# Mutating a nanobody against an Acidobacteriota monooxygenase

The target was an antibiotic biosynthesis monooxygenase from an Acidobacteriota bacterium.

Target sequence: MKDEPNIARLWTGQTTHQEAEAYYRHVREKVIPKLKEIEGHKAAYVLCRPIGERIEFLVMTVWDSMTSIRKFAGAEAERAVVAPEAKAVLFSFDEFVRHYEILS

Starting nanobody, numbered sequentially along the chain: EVQLVESGGGVVQPGGSLRLSCVASRISSRLLLVAWYRQTPGNQRDWLATIFLTGTAGYADSVKGRFTVSRDNAKNTVYLQMNSLRPEDTALYYCRDIARLYWGQGTLVTVSS

Binding was never measured, and all structures and outcomes described here were computed predictions.

## F52W + A99G

In the starting binder, Phe52 of CDR2 lay against target Arg49, Pro50 and Ile55, while Ala99 of CDR3 grazed target Tyr24. The variant was computed to be unfavorable, leaving the starting design as the incumbent. It could not be placed reliably on the target, so no contacts explained the result.

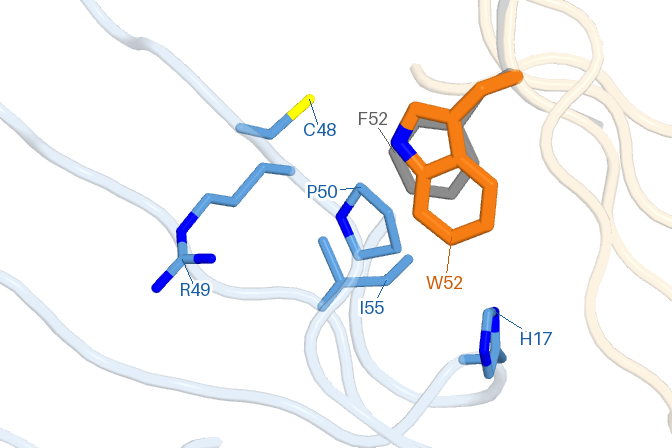
F52W near target Arg49, Pro50 and Ile55, with the old side chain gray, the new one orange and target residues blue. Only one of the repeated predictions is pictured each time, with dashes for its possible hydrogen bonds; the text counts only contacts that most of the models share.

## G58L + R96D + A99F

Binder Arg96 formed a salt bridge with target Glu21, while Gly58 and Ala99 brushed target His17 and Tyr24, respectively. These mutations were computed to be unfavorable. Leu58 and Phe99 packed more fully, but Asp96 put a negative charge beside target Glu21, and repulsion probably outweighed those gains.

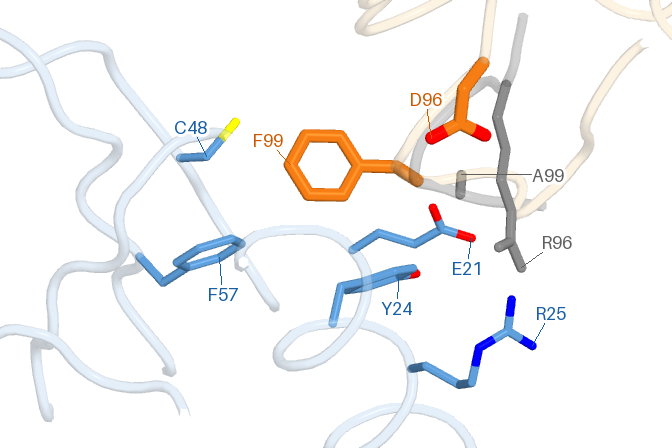
R96D + A99F near target Glu21, Tyr24 and Arg25.

## T50N + A99K

Binder Thr50 hydrogen-bonded to target His17, and Ala99 scarcely reached target Tyr24. Computed to be favorable, this pair became the incumbent. Asn50 kept the hydrogen bond, while Lys99 lay against target Tyr24 and made a backbone hydrogen bond with target Arg28. Binder Tyr37 also bonded to target Glu21. Fuller engagement of this helical surface may have helped, though neither mutation was tested alone.

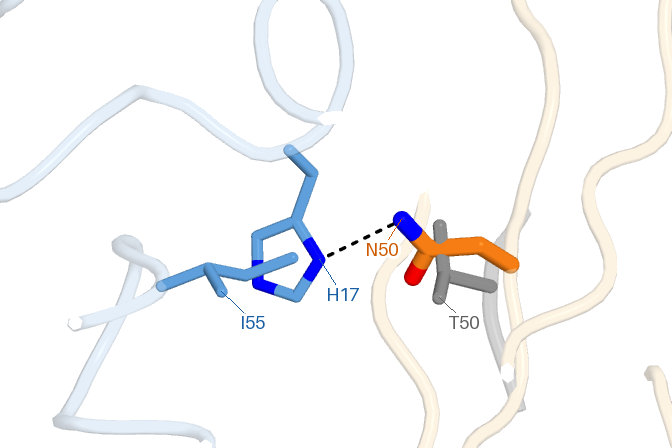
T50N near target His17 and Ile55.

## T56S + K99R + R100Q

Binder Thr56 rested on target Pro50, Lys99 engaged target Tyr24 and Arg28, and Arg100 skimmed that same arginine. The computed effect was favorable, and all three mutations were carried forward. Ser56 preserved its packing and Arg99 the backbone bond, while Gln100 grazed target Glu21. Removing a positive charge near target Arg28 was one plausible benefit.

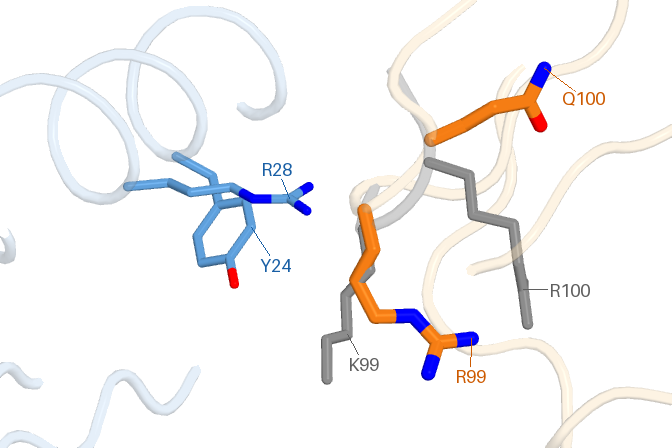
K99R + R100Q near target Tyr24 and Arg28.

## I98F + R99D

Binder Ile98 nestled against target Tyr24 and Phe57, and Arg99 made the backbone bond with target Arg28. This variant was computed to be strongly unfavorable. Asp99 added a salt bridge to that arginine, but Phe98 lay on target Ala20, Glu21 and Tyr24, away from Phe57. The lost hydrophobic fit may have mattered more than the ion pair.

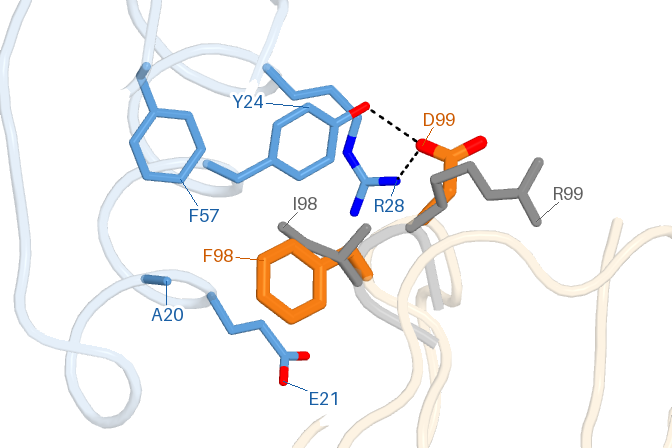
I98F + R99D near target Tyr24, Arg28 and Phe57.

## L33S + F52L

Binder Leu33 lightly touched target Ala20 and Ile55, while Phe52 spanned target Cys48, Arg49, Pro50 and Ile55. Shrinking both was computed to be highly unfavorable. Ser33 made no lasting contact and Leu52 reached only target Pro50 and Ile55, suggesting that the target's strands were left poorly covered.

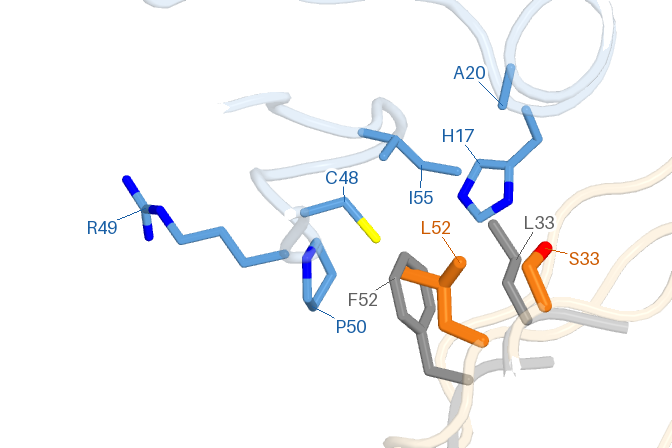
L33S + F52L near target Cys48, Arg49, Pro50 and Ile55.

## N50S + F52W + R99L

Binder Asn50 and Arg99 hydrogen-bonded with target His17 and Arg28, respectively, and Phe52 covered the strands. The computed outcome was strongly unfavorable. Trp52 kept the same partners and Leu99 met target Tyr24, but the hydrogen bonds at binder positions 50 and 99 disappeared, a likely part of the cost.

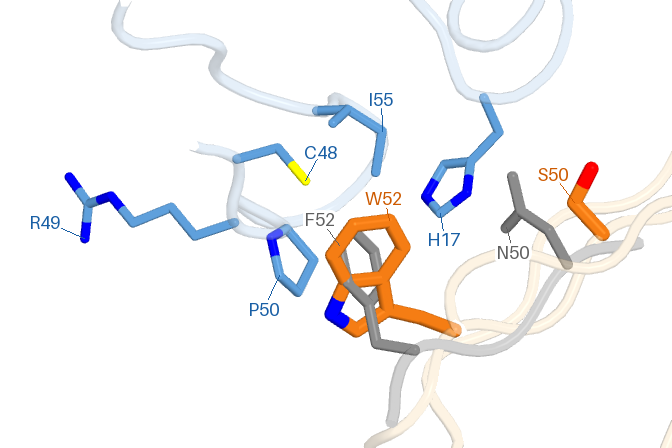
N50S + F52W near target His17, Pro50 and Ile55.

## F52Y + R96H + R99Y

Binder Phe52 sat on the strands, Arg96 paired with target Glu21, and Arg99 bonded with target Arg28. Together, the replacements were computed to be very unfavorable. Tyr52 left target Cys48 and Arg49 and hydrogen-bonded to His17, which lost a bond to binder Asn50. This rearrangement perhaps outweighed the new bonds from His96 and Tyr99 to target Glu21 and Tyr24.

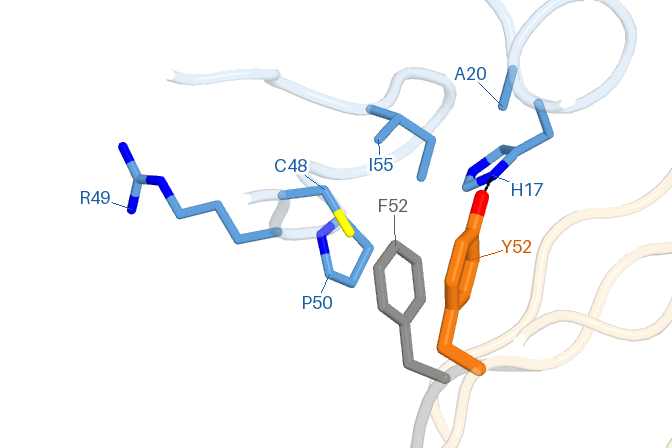
F52Y near target His17, Cys48, Arg49 and Pro50.

## L33I + L101V

Binder Leu33 skimmed target Ala20 and Ile55, and Leu101 leaned on target Arg28. The pair was computed to be strongly unfavorable. Ile33 only grazed target Cys48, Val101 had no stable partner, and Ile98 lost target Phe57. The β-branched replacements apparently lacked leucine's shape or reach.

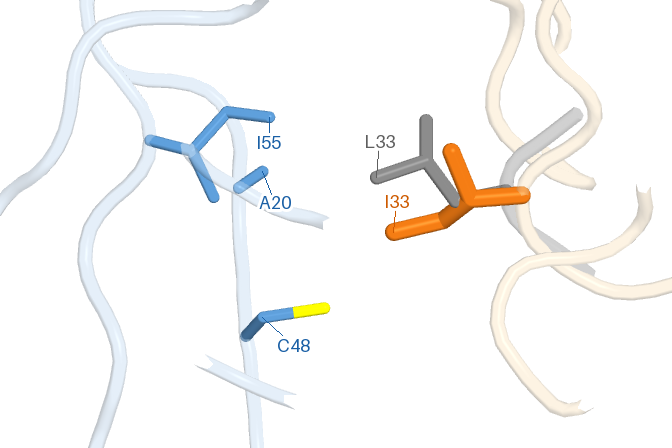
L33I near target Ala20, Cys48 and Ile55.

## R99Y + L101D

Binder Arg99 and Leu101 both contacted target Arg28. Replacing them was computed to be highly unfavorable. Tyr99 kept the backbone bond and Asp101 formed salt bridges with target Arg25 and Arg28, yet Ile98 again left target Phe57. Charged groups are costly to strip of water, so the bridges may not have repaid the lost packing.

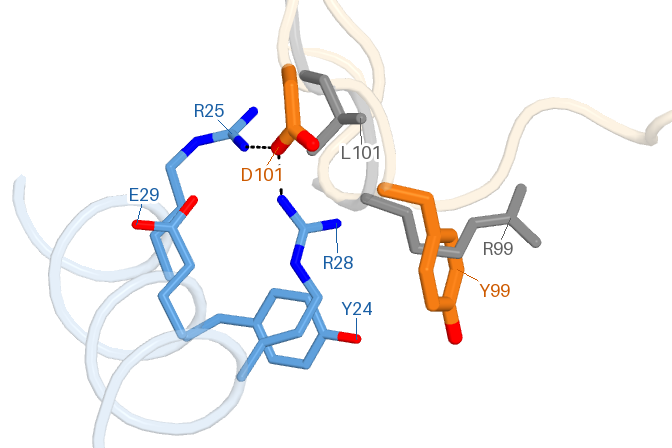
R99Y + L101D near target Tyr24, Arg25 and Arg28.

## G58Y + R96P

Binder Gly58 just reached target His17, and Arg96 bridged to target Glu21. The computed effect was unfavorable. Tyr58 packed against target His17 and Pro50, but Pro96 made no persistent contact and binder Tyr37 lost its bond to target Glu21. Leaving that carboxylate without these partners probably hurt.

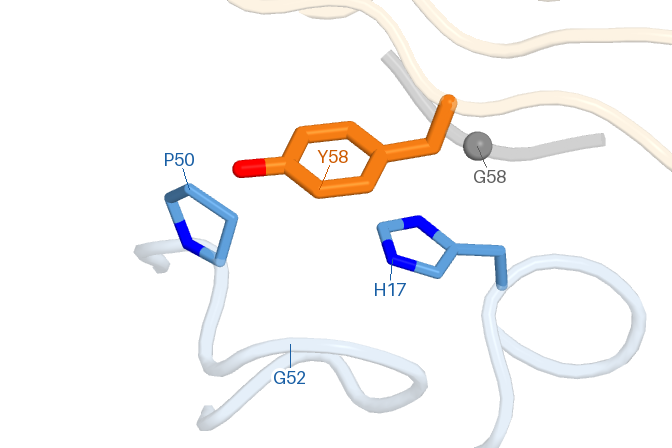
G58Y near target His17, Pro50 and Gly52.

## N50T + R96H

Binder Asn50 hydrogen-bonded to target His17, while Arg96 paired with target Glu21 close to the positive target Arg25. This variant was computed to be favorable and became the incumbent. The restored Thr50 still bonded to target His17, and His96 packed against target Glu21. Binder Leu33 settled onto target Cys48 and Ile55, and binder Arg45 gained a backbone bond with target Gln18. Reduced repulsion may have contributed, in which case the earlier His96 variant suffered from its accompanying mutations.

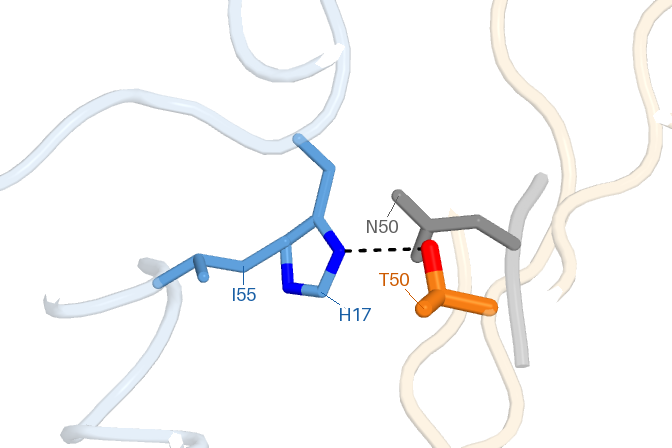
N50T near target His17 and Ile55.

## F52V + R99K + L101F

Binder Phe52 covered the strands, Arg99 engaged target Tyr24 and Arg28, and Leu101 also touched that arginine. Against the new incumbent, the variant was computed to be very unfavorable. The binder shifted, with Val52 retaining only target Pro50, Lys99 losing the backbone bond, and Phe101 meeting target Glu21, Tyr24 and Arg25. Valine was probably too small to anchor CDR2.

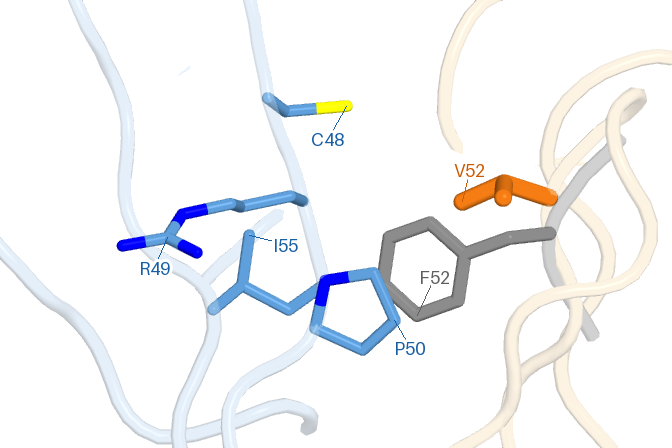
F52V near target Cys48, Arg49, Pro50 and Ile55.

## T50I + I98V

Binder Thr50 bonded to target His17, and Ile98 fitted against target Ala20, Tyr24 and Phe57. The mutations were computed to be strongly unfavorable. Ile50, lacking a hydroxyl, lost the hydrogen bond, and the shorter Val98 missed target Phe57. Either loss could have been responsible.

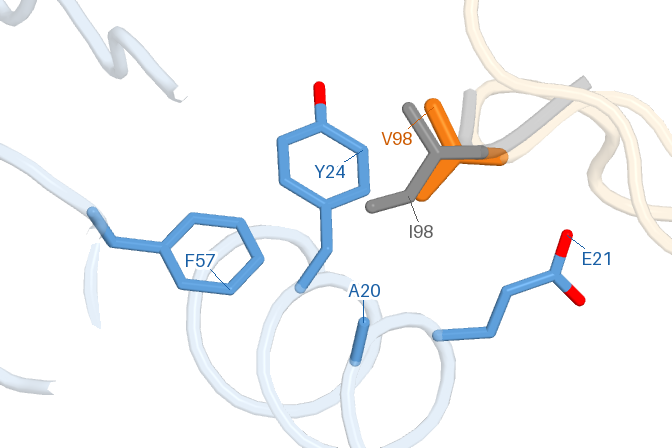
I98V near target Ala20, Tyr24 and Phe57.

## I98W + R99V

Binder Ile98 touched target Ala20, Tyr24 and Phe57, while Arg99 contacted target Tyr24 and Arg28. A highly unfavorable effect was computed. Trp98 reached more widely, but Val99 lost the backbone bond, and the binder framework lost its bonds with target Gln18. The bulky indole may have disturbed the surrounding fit.

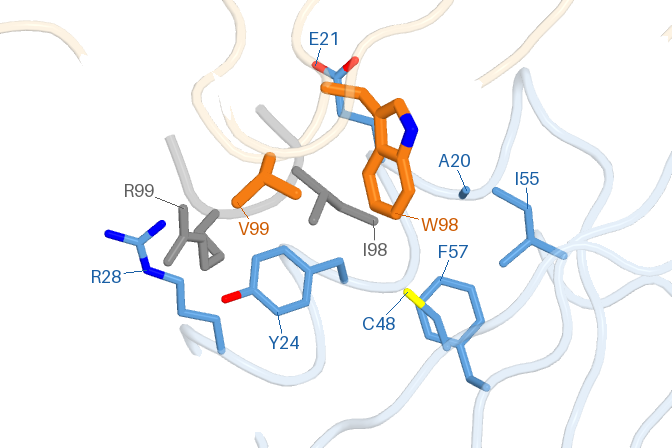
I98W + R99V near target Tyr24, Arg28 and Phe57.

## L33I + Y59D + H96E

Binder Leu33 lay on target Cys48 and Ile55, Tyr59 had no regular partner, and His96 met target Glu21. This combination was computed to be very unfavorable. Ile33 only brushed target Cys48, while Asp59 and Glu96 approached target Glu53 and Glu21, respectively. Repulsion likely compounded the looser packing.

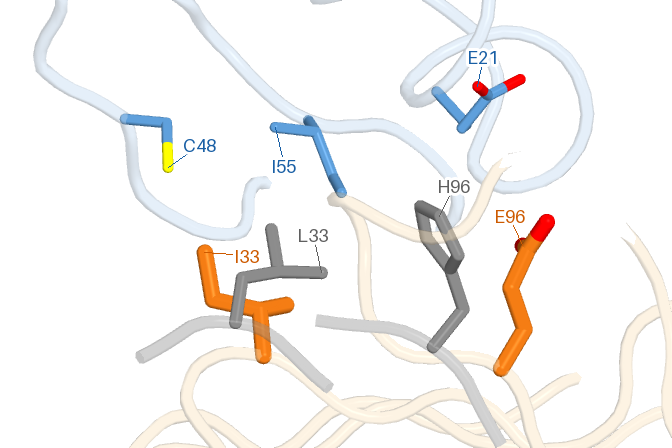
L33I + H96E near target Glu21, Cys48 and Ile55.

## I98K + Q100W

Binder Ile98 occupied the patch of target Ala20, Tyr24 and Phe57, and Gln100 skimmed target Arg28. The computed result was strongly unfavorable. Lys98 bonded to the backbone of target His17 but left both aromatic rings, probably the main cost. Trp100 remained peripheral.

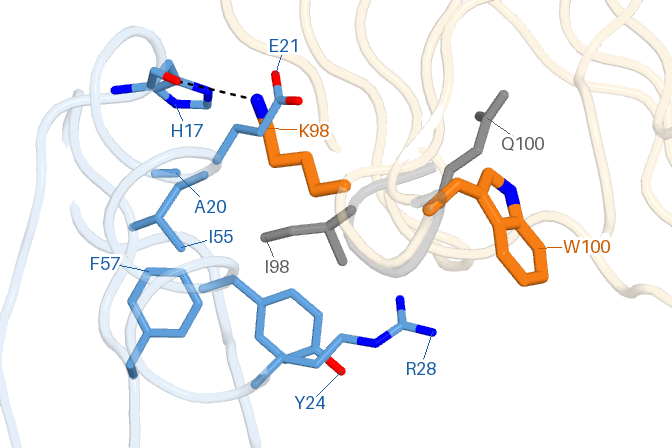
I98K + Q100W near target His17, Tyr24, Arg28 and Phe57.

## L33W + I98D + L101D

Binder Leu33 contacted target Cys48 and Ile55, Ile98 filled the aromatic patch, and Leu101 rested on target Arg28. The variant was computed to be highly unfavorable. The binder moved, with Trp33 reaching target Ala20, Ile55 and Phe57. Although Asp101 paired with target Arg25, both new aspartates lay near target Glu21, which presumably repelled them.

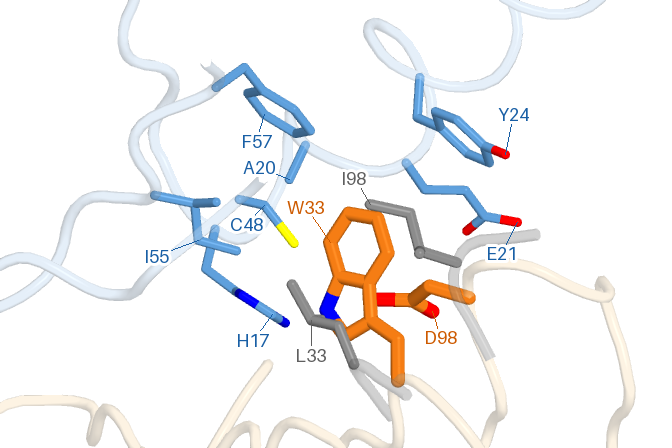
L33W + I98D near target Glu21, Ile55 and Phe57.

## T56S + R96H + A99R + R100Q

The last incumbent, carrying these four net mutations, was the best design overall. It was computed to be far more favorable than the start, and its interface was predicted with confidence.

Final sequence: EVQLVESGGGVVQPGGSLRLSCVASRISSRLLLVAWYRQTPGNQRDWLATIFLTGSAGYADSVKGRFTVSRDNAKNTVYLQMNSLRPEDTALYYCHDIRQLYWGQGTLVTVSS

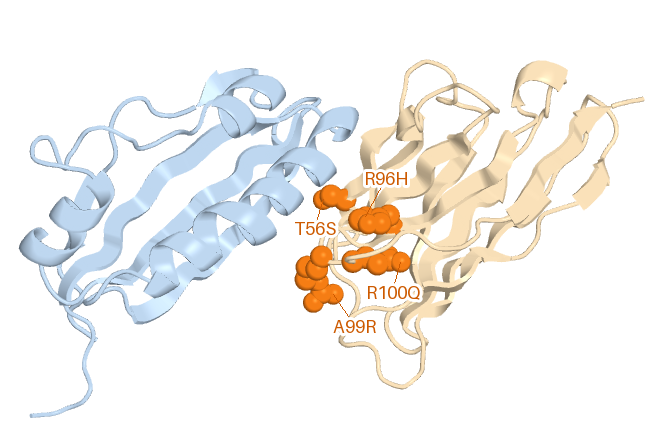
The final complex, with the target pale blue, the binder pale orange and side chains differing from the start as orange spheres.

## What the target wanted

On the target's strands, the predictions favored binder Phe52 and Leu33, together covering target Cys48, Arg49, Pro50 and Ile55. They also favored binder Ile98 against target Ala20, Tyr24 and Phe57, and Leu101 against target Arg28. Every variant replacing one of these four hydrophobic residues was unfavorable, although each carried several mutations.

Along the target's helical surface, the predictions favored threonine or asparagine at binder position 50 to bond with target His17, and a long basic residue at 99 beside target Tyr24, with a backbone bond to Arg28. Binder His96, introduced with Thr50, suited target Glu21. Framework Arg45, Trp47 and Trp103 completed the contact around target His17, Gln18 and Glu21.

The predictions disfavored acidic side chains near target Glu21, resizing of the hydrophobic anchors, and new salt bridges gained at the expense of close packing.